# Substitutions in an antibody Fv against a gene transfer agent protein

The target was a gene transfer agent protein from Alphaproteobacteria.

Target sequence: MNEHVAFFGDGERTFALTPDLIIELERKTGAGIGSLCLRFPEGNFRHAELVEIIRLSLIGGGTTPKEAAALADTYAAKRPLTEPFPIAVAVLQAVWSGTPAPTTEGQALPNG

Starting Fv: VH: EVQLVQSGAEVKKPGSSVKVSCKASGGYFIYFSFSWVRQAPGQGLEWMGVIYVKDGETDYAQKFQGRVTITADESTSTAYMELSSLRSEDTAVYYCARGVWFMRDGALEYWGQGTLVTVSS VL: NFMLTQPHSVSESPGKTVTISCTRSSGSISSNPVQWYQQRPGSAPTTVIYRNSNRPSGVPDRFSGSIDSSSNSASLTISGLKTEDEADYYCQSLDSSVNARVFGGGTKLTVL

The two are predicted to dock like this:
Amino acid sequence: MNEHVAFFGDGERTFALTPDLIIELERKTGAGIGSLCLRFPEGNFRHAELVEIIRLSLIGGGTTPKEAAALADTYAAKRPLTEPFPIAVAVLQAVWSGTPAPTTEGQALPNG
Amino acid sequence: EVQLVQSGAEVKKPGSSVKVSCKASGGYFIYFSFSWVRQAPGQGLEWMGVIYVKDGETDYAQKFQGRVTITADESTSTAYMELSSLRSEDTAVYYCARGVWFMRDGALEYWGQGTLVTVSS
Amino acid sequence: NFMLTQPHSVSESPGKTVTISCTRSSGSISSNPVQWYQQRPGSAPTTVIYRNSNRPSGVPDRFSGSIDSSSNSASLTISGLKTEDEADYYCQSLDSSVNARVFGGGTKLTVL
């Protein structure tokens, strides 16, 4: 599972974008996942893109849709960008390169 | 707005070292990789190595292993490449090029203007 | 360790279409994505295609990239050639076995 674990709001949360959630993110933002991965490190993103990455990745990490919306609104949309932004970048990194595993042989299984 | 500004041209003697700087602007320096690519007169592009700033990892092309050192200074947003034991064959334009640190197979999206290093006796 | 082989030069008339090939010597062209760079005389390279077929913002849609697994090659296709397209073009892919970027030898495109 391509996931990121971080303190978010008042507790530790798991963030993950499944393939279906990547498609949903692309539909909601109008931006391709590759574009998001390129632009976020540059600081070149829309606020809605940041919030949607957080919200959808909370869902993929096991948070209910209703709770994910509330958490994203409270702890991403309404917070200084320095707080949610590193999480969004880490989520995009996990989508691109995966989460490091204890075994480092070619088991990371790139598509291509 | 994204810029990679390299240090000026240098003339060096064989056996010496050169250190070229690449000051980056635009985006958050820690989230990038910086590759160094050289081009000898009339020749193609030759990849020398890379630093992934967030991780501090480096990879070097086998040809330059032991002669090249790539570093980064977060406080000045500057990447460096040092090439030692210079020979006349090292005469080239040296480019820095930026990628996203987790996209090891990604494009070198932005390039510096290049730094001419001339090695002559 | 592999090489990427490009034709040394290609030429074509304005308004026509040219294709520049990039053939991988060992292992599959599909193992890692292919980038294409344009370098005008006296200038630094710029990206015209990334990840096989994607165009960066600002690159005209007359530039396209493709992969042909049967010939183990990548191709850059430029339609509607303009004199401003005269440049050297380089393909590039990652050699995962040594974590090194491999450039093709370059192709000089002349628009006559």

All structures and outcomes here came from computational prediction, and none was measured in an assay. Numbering is sequential along each chain. Binder residues are marked VH or VL, and unmarked residues belong to the target.

The starting design sat on a largely helical, hydrophobic surface. In CDR-H1, VH G27 and VH Y28 made backbone hydrogen bonds with E42 and P41, while VH Y31 covered P41, F85 and V89. CDR-H3 stretched from C37 and L38 across to Q93 and W96, and VH R98 formed a salt bridge with E42. VL Y50 rested on L38, and VL R51 on W96. This design was the first baseline.

## Round 1: VH W101L, VH F102L

VH W101 had touched V89 and Q93, and VH F102 had touched C37, L92, Q93 and W96. The variant was dropped, with binding predicted to be far worse. It could not be placed reliably. Leucines keep the hydrophobic character, but probably could not cover the surface spanned by two aromatic side chains.

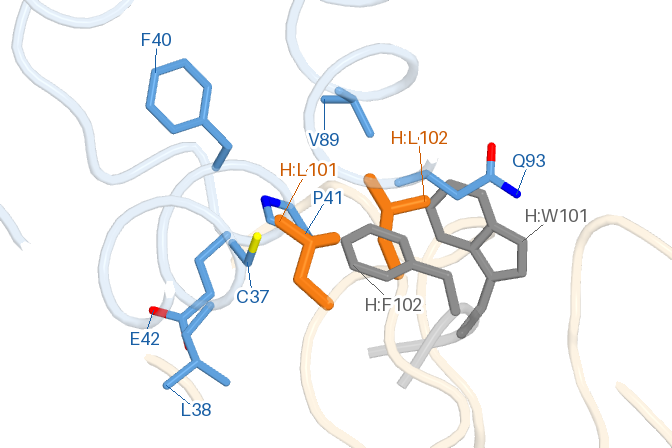
VH W101L and VH F102L overlaid on the baseline pose near C37, V89 and Q93, with old side chains gray, new ones orange and target residues blue. Only one of the repeated predictions is pictured each time, with dashes for its possible hydrogen bonds; the text goes by what most predictions agree on, which may be fewer bonds.

## Round 2: VH Y28H, VH Y52R

VH Y28 had lain against E42, G43 and F85, whereas VH Y52 had no lasting contact. Scored against the baseline, predicted binding was judged far worse. No dependable pose emerged. The smaller, more polar histidine may have suited F85 poorly, though the added arginine could also have contributed.

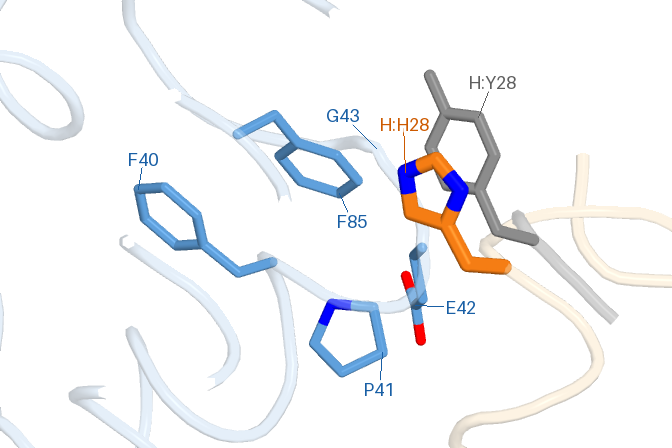
VH Y28H overlaid on the baseline pose, with P41, E42, G43 and F85.

## Round 3: VH R98K, VH V100I

VH R98 had paired with E42, and VH V100 had sat against L38 and P41. The model indicated improved binding, and both substitutions entered the baseline.

Lysine kept the salt bridge, and isoleucine kept valine's partners. VH V2 now reached E42 and VH F102 reached P41, while VH F32 lost P41. Isoleucine's extra carbon may have filled the hydrophobic patch better, or lysine may have fitted more easily beside E42.

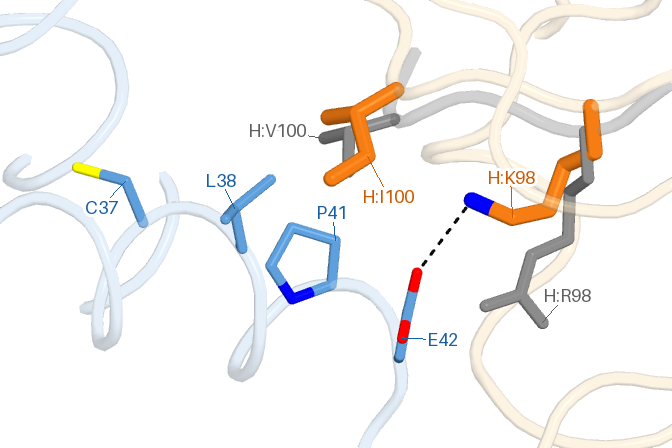
VH R98K and VH V100I with L38, P41 and E42.

## Round 4: VH Y31F, VH M103L

VH Y31 had covered P41, F85 and V89, and VH M103 had contacted C37, L38 and W96. This pair was discarded, as modelled binding was far worse. With no trustworthy pose, the cause stayed uncertain. Branched leucine may not have fitted where flexible methionine did, or the tyrosine hydroxyl may have mattered.

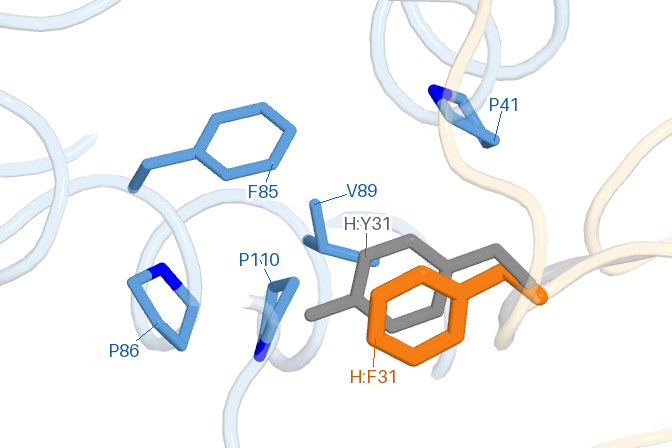
VH Y31F overlaid on the baseline pose, with P41, F85, P86 and V89.

## Round 5: VH M103W, VH E109I

VH M103 had spanned C37, L38 and W96, while VH E109 had held a negative charge near the acidic E42. Against the baseline, computed binding was judged worse.

Tryptophan kept L38 and W96 but lost C37, and isoleucine made no stable contact. Any relief of charge repulsion was apparently outweighed, perhaps by a poor fit of the bulky indole.

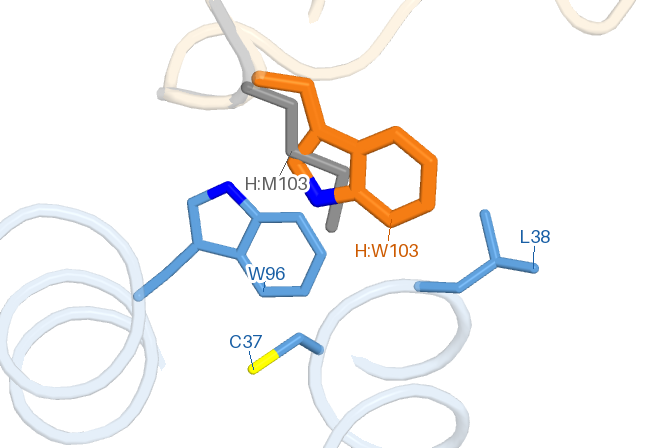
VH M103W with C37, L38 and W96.

## Round 6: VH I30A, VH F32M, VH D105S

VH F32 had leaned on E42, VH D105 had grazed W96, and VH I30 had no steady partner. The model returned greatly impaired binding and no reliable pose. Those modest contacts hardly explained the loss, so the original residues may have helped shape their loops.

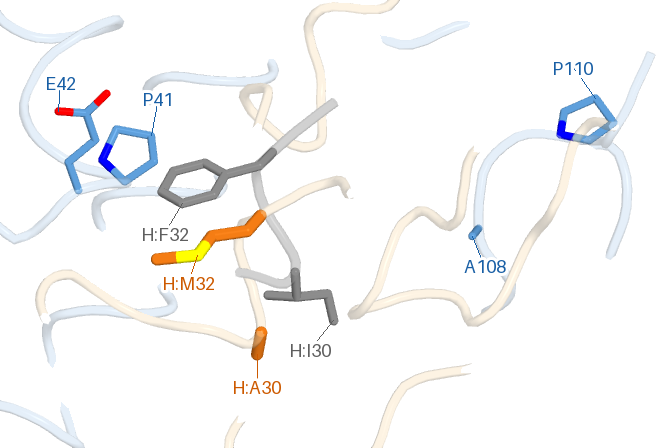
VH I30A and VH F32M with P41, E42, A108 and P110.

## Round 7: VH Y31F, VL R51F

VH Y31 had rested on P41, F85 and V89, and VL R51 on W96. The variant was set aside because it was predicted to bind worse.

Both phenylalanines kept those partners. VH F102 also gained contact with L92, and VH D105 hydrogen-bonded to W96, so the contacts did not explain the decline. VH Y31F had now appeared in two losing variants, though never alone.

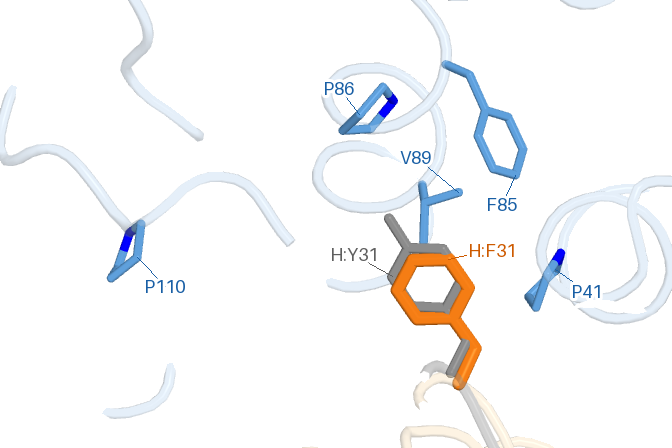
VH Y31F with P41, F85, P86 and V89.

## Round 8: VH I30V, VH K98R

VH I30 had made no lasting contact, and VH K98 had formed the salt bridge to E42. Compared with the baseline, predicted binding came out worse.

Arginine kept the bridge, but VH V2 left E42 and VH F32 regained P41, reversing two shifts from round 3. This suggested that lysine fitted better here, although an effect of VH I30V could not be excluded.

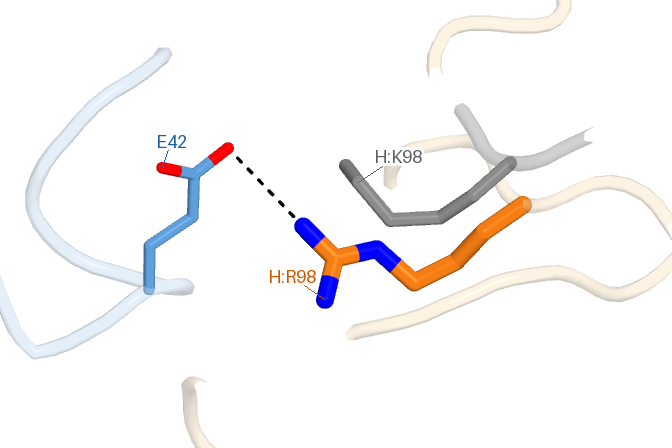
VH K98R with E42.

## Round 9: VH E109H, VL V98T

VH E109 had sat near the like-charged E42, and VL V98 had no steady target contact. The model showed improved binding, and both substitutions were carried forward.

Histidine settled against L38, while threonine remained unengaged. VH M103 gained a backbone hydrogen bond to W96, and VH W101 lost V89. Trading repulsion for packing was the likeliest benefit. The isoleucine of round 5 had also removed the charge, but without reaching L38.

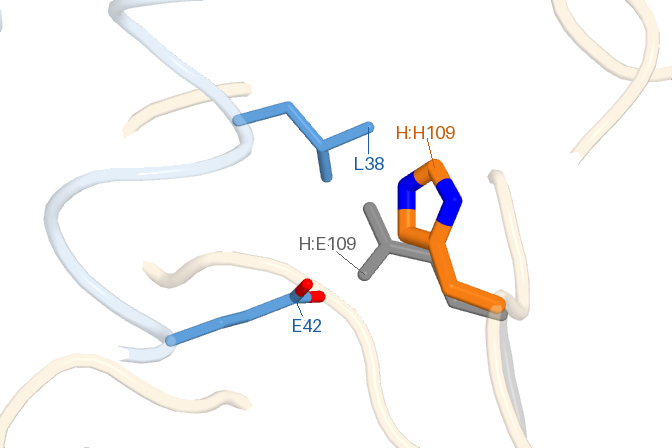
VH E109H with L38 and E42.

## Round 10: VH I100Y, VH W101N, VH Y110N

VH I100 had touched L38 and P41, VH W101 had lain on Q93, and VH Y110 had brushed E42. The variant was dropped for weaker predicted binding.

The new tyrosine kept isoleucine's partners and hydrogen-bonded to E42 and the L38 backbone, while VH N110 still only brushed E42. However, VH N101 had no steady contact, VH F102 lost C37, and VH H109 lost L38. The new hydrogen bonds apparently did not repay the lost packing.

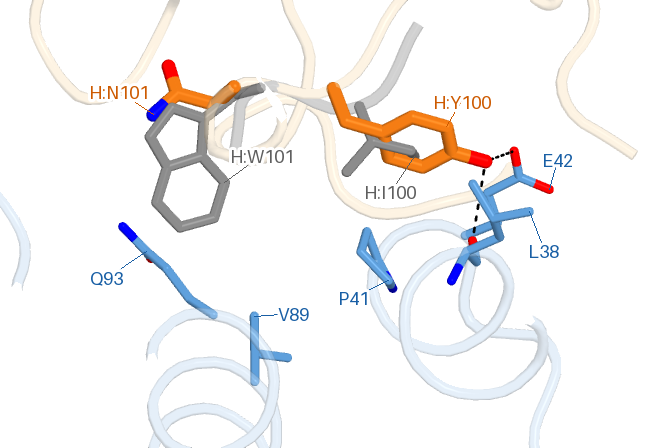
VH I100Y and VH W101N with L38, P41, E42 and Q93.

## Round 11: VH Y28S, VH Y31L, VH W101Y

VH Y28 had contacted G43 and F85, VH Y31 had covered P41, F85 and V89, and VH W101 had met Q93. Set against the baseline, modelled binding was judged far worse.

Serine kept only the backbone bond to P41, leucine held P41 and V89, and the new tyrosine scarcely reached Q93. VH F32 gained P41, but both substituted CDR-H1 positions had lost F85, probably because their side chains were now too short.

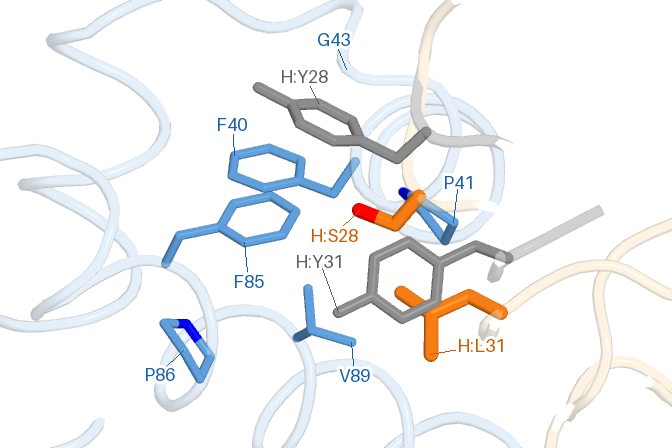
VH Y28S and VH Y31L with P41, G43, F85 and V89.

## Round 12: VH Y28L, VH F32K, VH K98R

VH Y28 had bonded to the P41 backbone and touched G43 and F85, while VH F32 and VH K98 had both engaged E42. The model indicated impaired binding.

Leucine touched E42 and F85 but lost the backbone bond. VH K32 bonded to the P41 backbone, arginine kept the salt bridge, and VH W101 regained V89. VH V2 left E42, and the backbone bonds of VH G27 and VH M103 disappeared, suggesting that the loops sat less snugly.

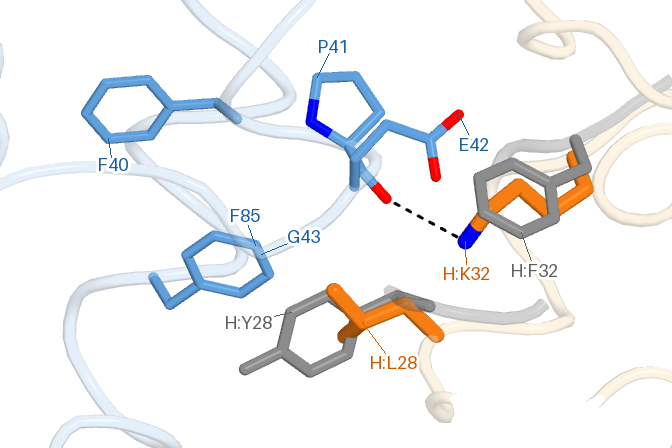
VH Y28L and VH F32K with P41, E42, G43 and F85.

## Round 13: VH Y110V, VL P33A, VL R101Y

VH Y110 had only skimmed E42, and neither VL residue had a steady target contact. The variant was a keeper, predicted to bind better, and became the baseline.

None of the new side chains engaged the target consistently. VH F32 gained P41 as VH F102 lost it. The contacts left the improvement unexplained, although a change in loop support or VH–VL packing was possible.

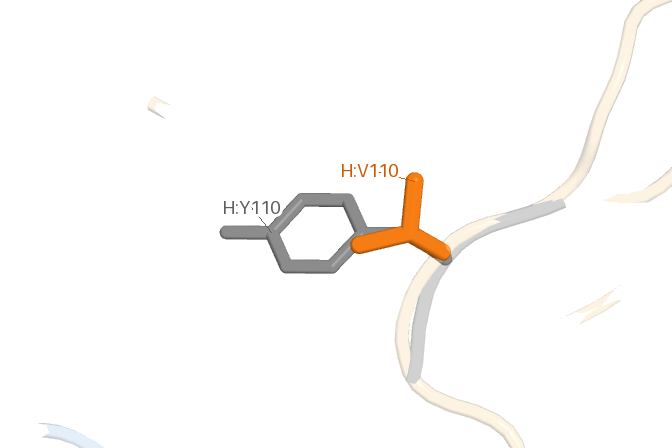
VH Y110V, with the previous binder overlaid on the new pose and no target residue near enough to draw.

## Round 14: VH K98A, VH D105E

VH K98 had paired with E42, and VH D105 had lightly touched W96. Scored against the baseline, computed binding was far worse.

Alanine made no stable contact. Glutamate lay against W96 and VH W101 regained V89, but VH M103 lost its backbone bond and VL Y50 left L38. Removal of the salt bridge was the most plausible cause, since it left E42 without its countercharge.

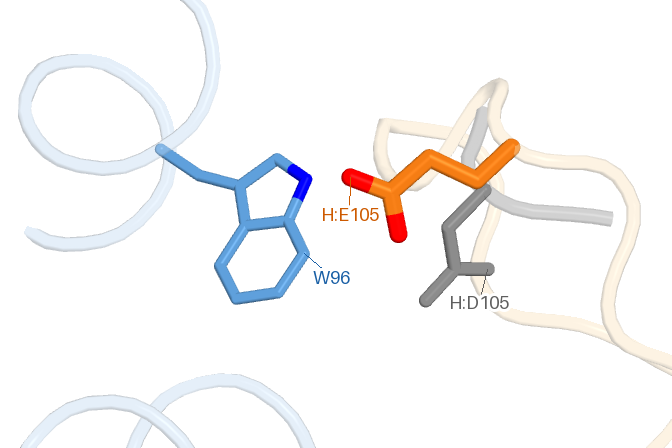
VH D105E with W96.

## Round 15: VH G26N, VH F102N, VL R51Y

VH F102 had nestled among C37, L92, Q93 and W96, VL R51 had touched W96, and VH G26 had no lasting contact. The model gave severely impaired binding and could not settle on a pose. Small, polar asparagine probably suited the hydrophobic site of VH F102 poorly. This agreed with round 1, though neither round isolated that position.

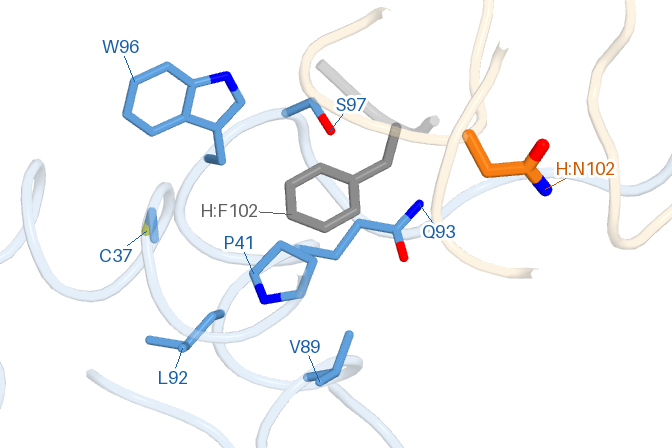
VH F102N with C37, L92, Q93 and W96.

## The resulting design

The round 13 variant was the best overall, with a confidently modelled interface and far better predicted binding than the start. It carried VH R98K, VH V100I, VH E109H, VH Y110V, VL P33A, VL V98T and VL R101Y.

Final Fv: VH: EVQLVQSGAEVKKPGSSVKVSCKASGGYFIYFSFSWVRQAPGQGLEWMGVIYVKDGETDYAQKFQGRVTITADESTSTAYMELSSLRSEDTAVYYCAKGIWFMRDGALHVWGQGTLVTVSS VL: NFMLTQPHSVSESPGKTVTISCTRSSGSISSNAVQWYQQRPGSAPTTVIYRNSNRPSGVPDRFSGSIDSSSNSASLTISGLKTEDEADYYCQSLDSSTNAYVFGGGTKLTVL

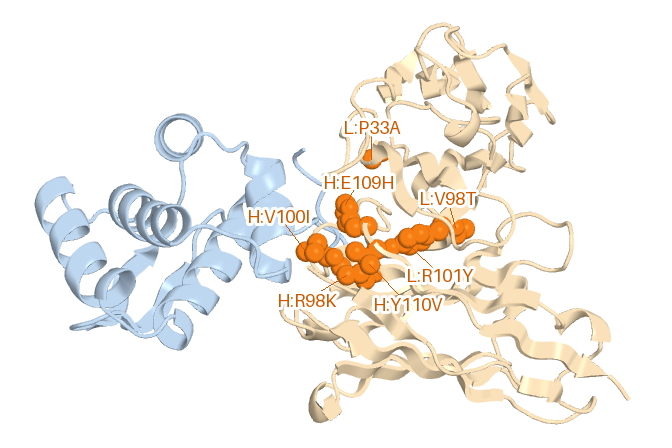
The final complex, with the target pale blue, the binder pale orange and side chains that differ from the start as orange spheres.

## What the predictions favored

Substitutions always came in groups, so these preferences were inferred. The predictions favored aromatic cover of the hydrophobic surface: tyrosines at VH 28 and VH 31 over F85, tryptophan at VH 101 against Q93, and phenylalanine at VH 102 among C37, L92 and W96. Around these, they favored isoleucine at VH 100 on L38 and P41, phenylalanine at VH 32, and flexible methionine at VH 103 beside W96, with VL Y50 and VL R51 retained.

Near E42, they favored a positive charge at VH 98, preferably lysine, histidine over glutamate at VH 109, and intact CDR-H1 backbone hydrogen bonds. They disfavored shrinking the central aromatics, removing the salt bridge, and giving up hydrophobic packing for extra hydrogen bonds.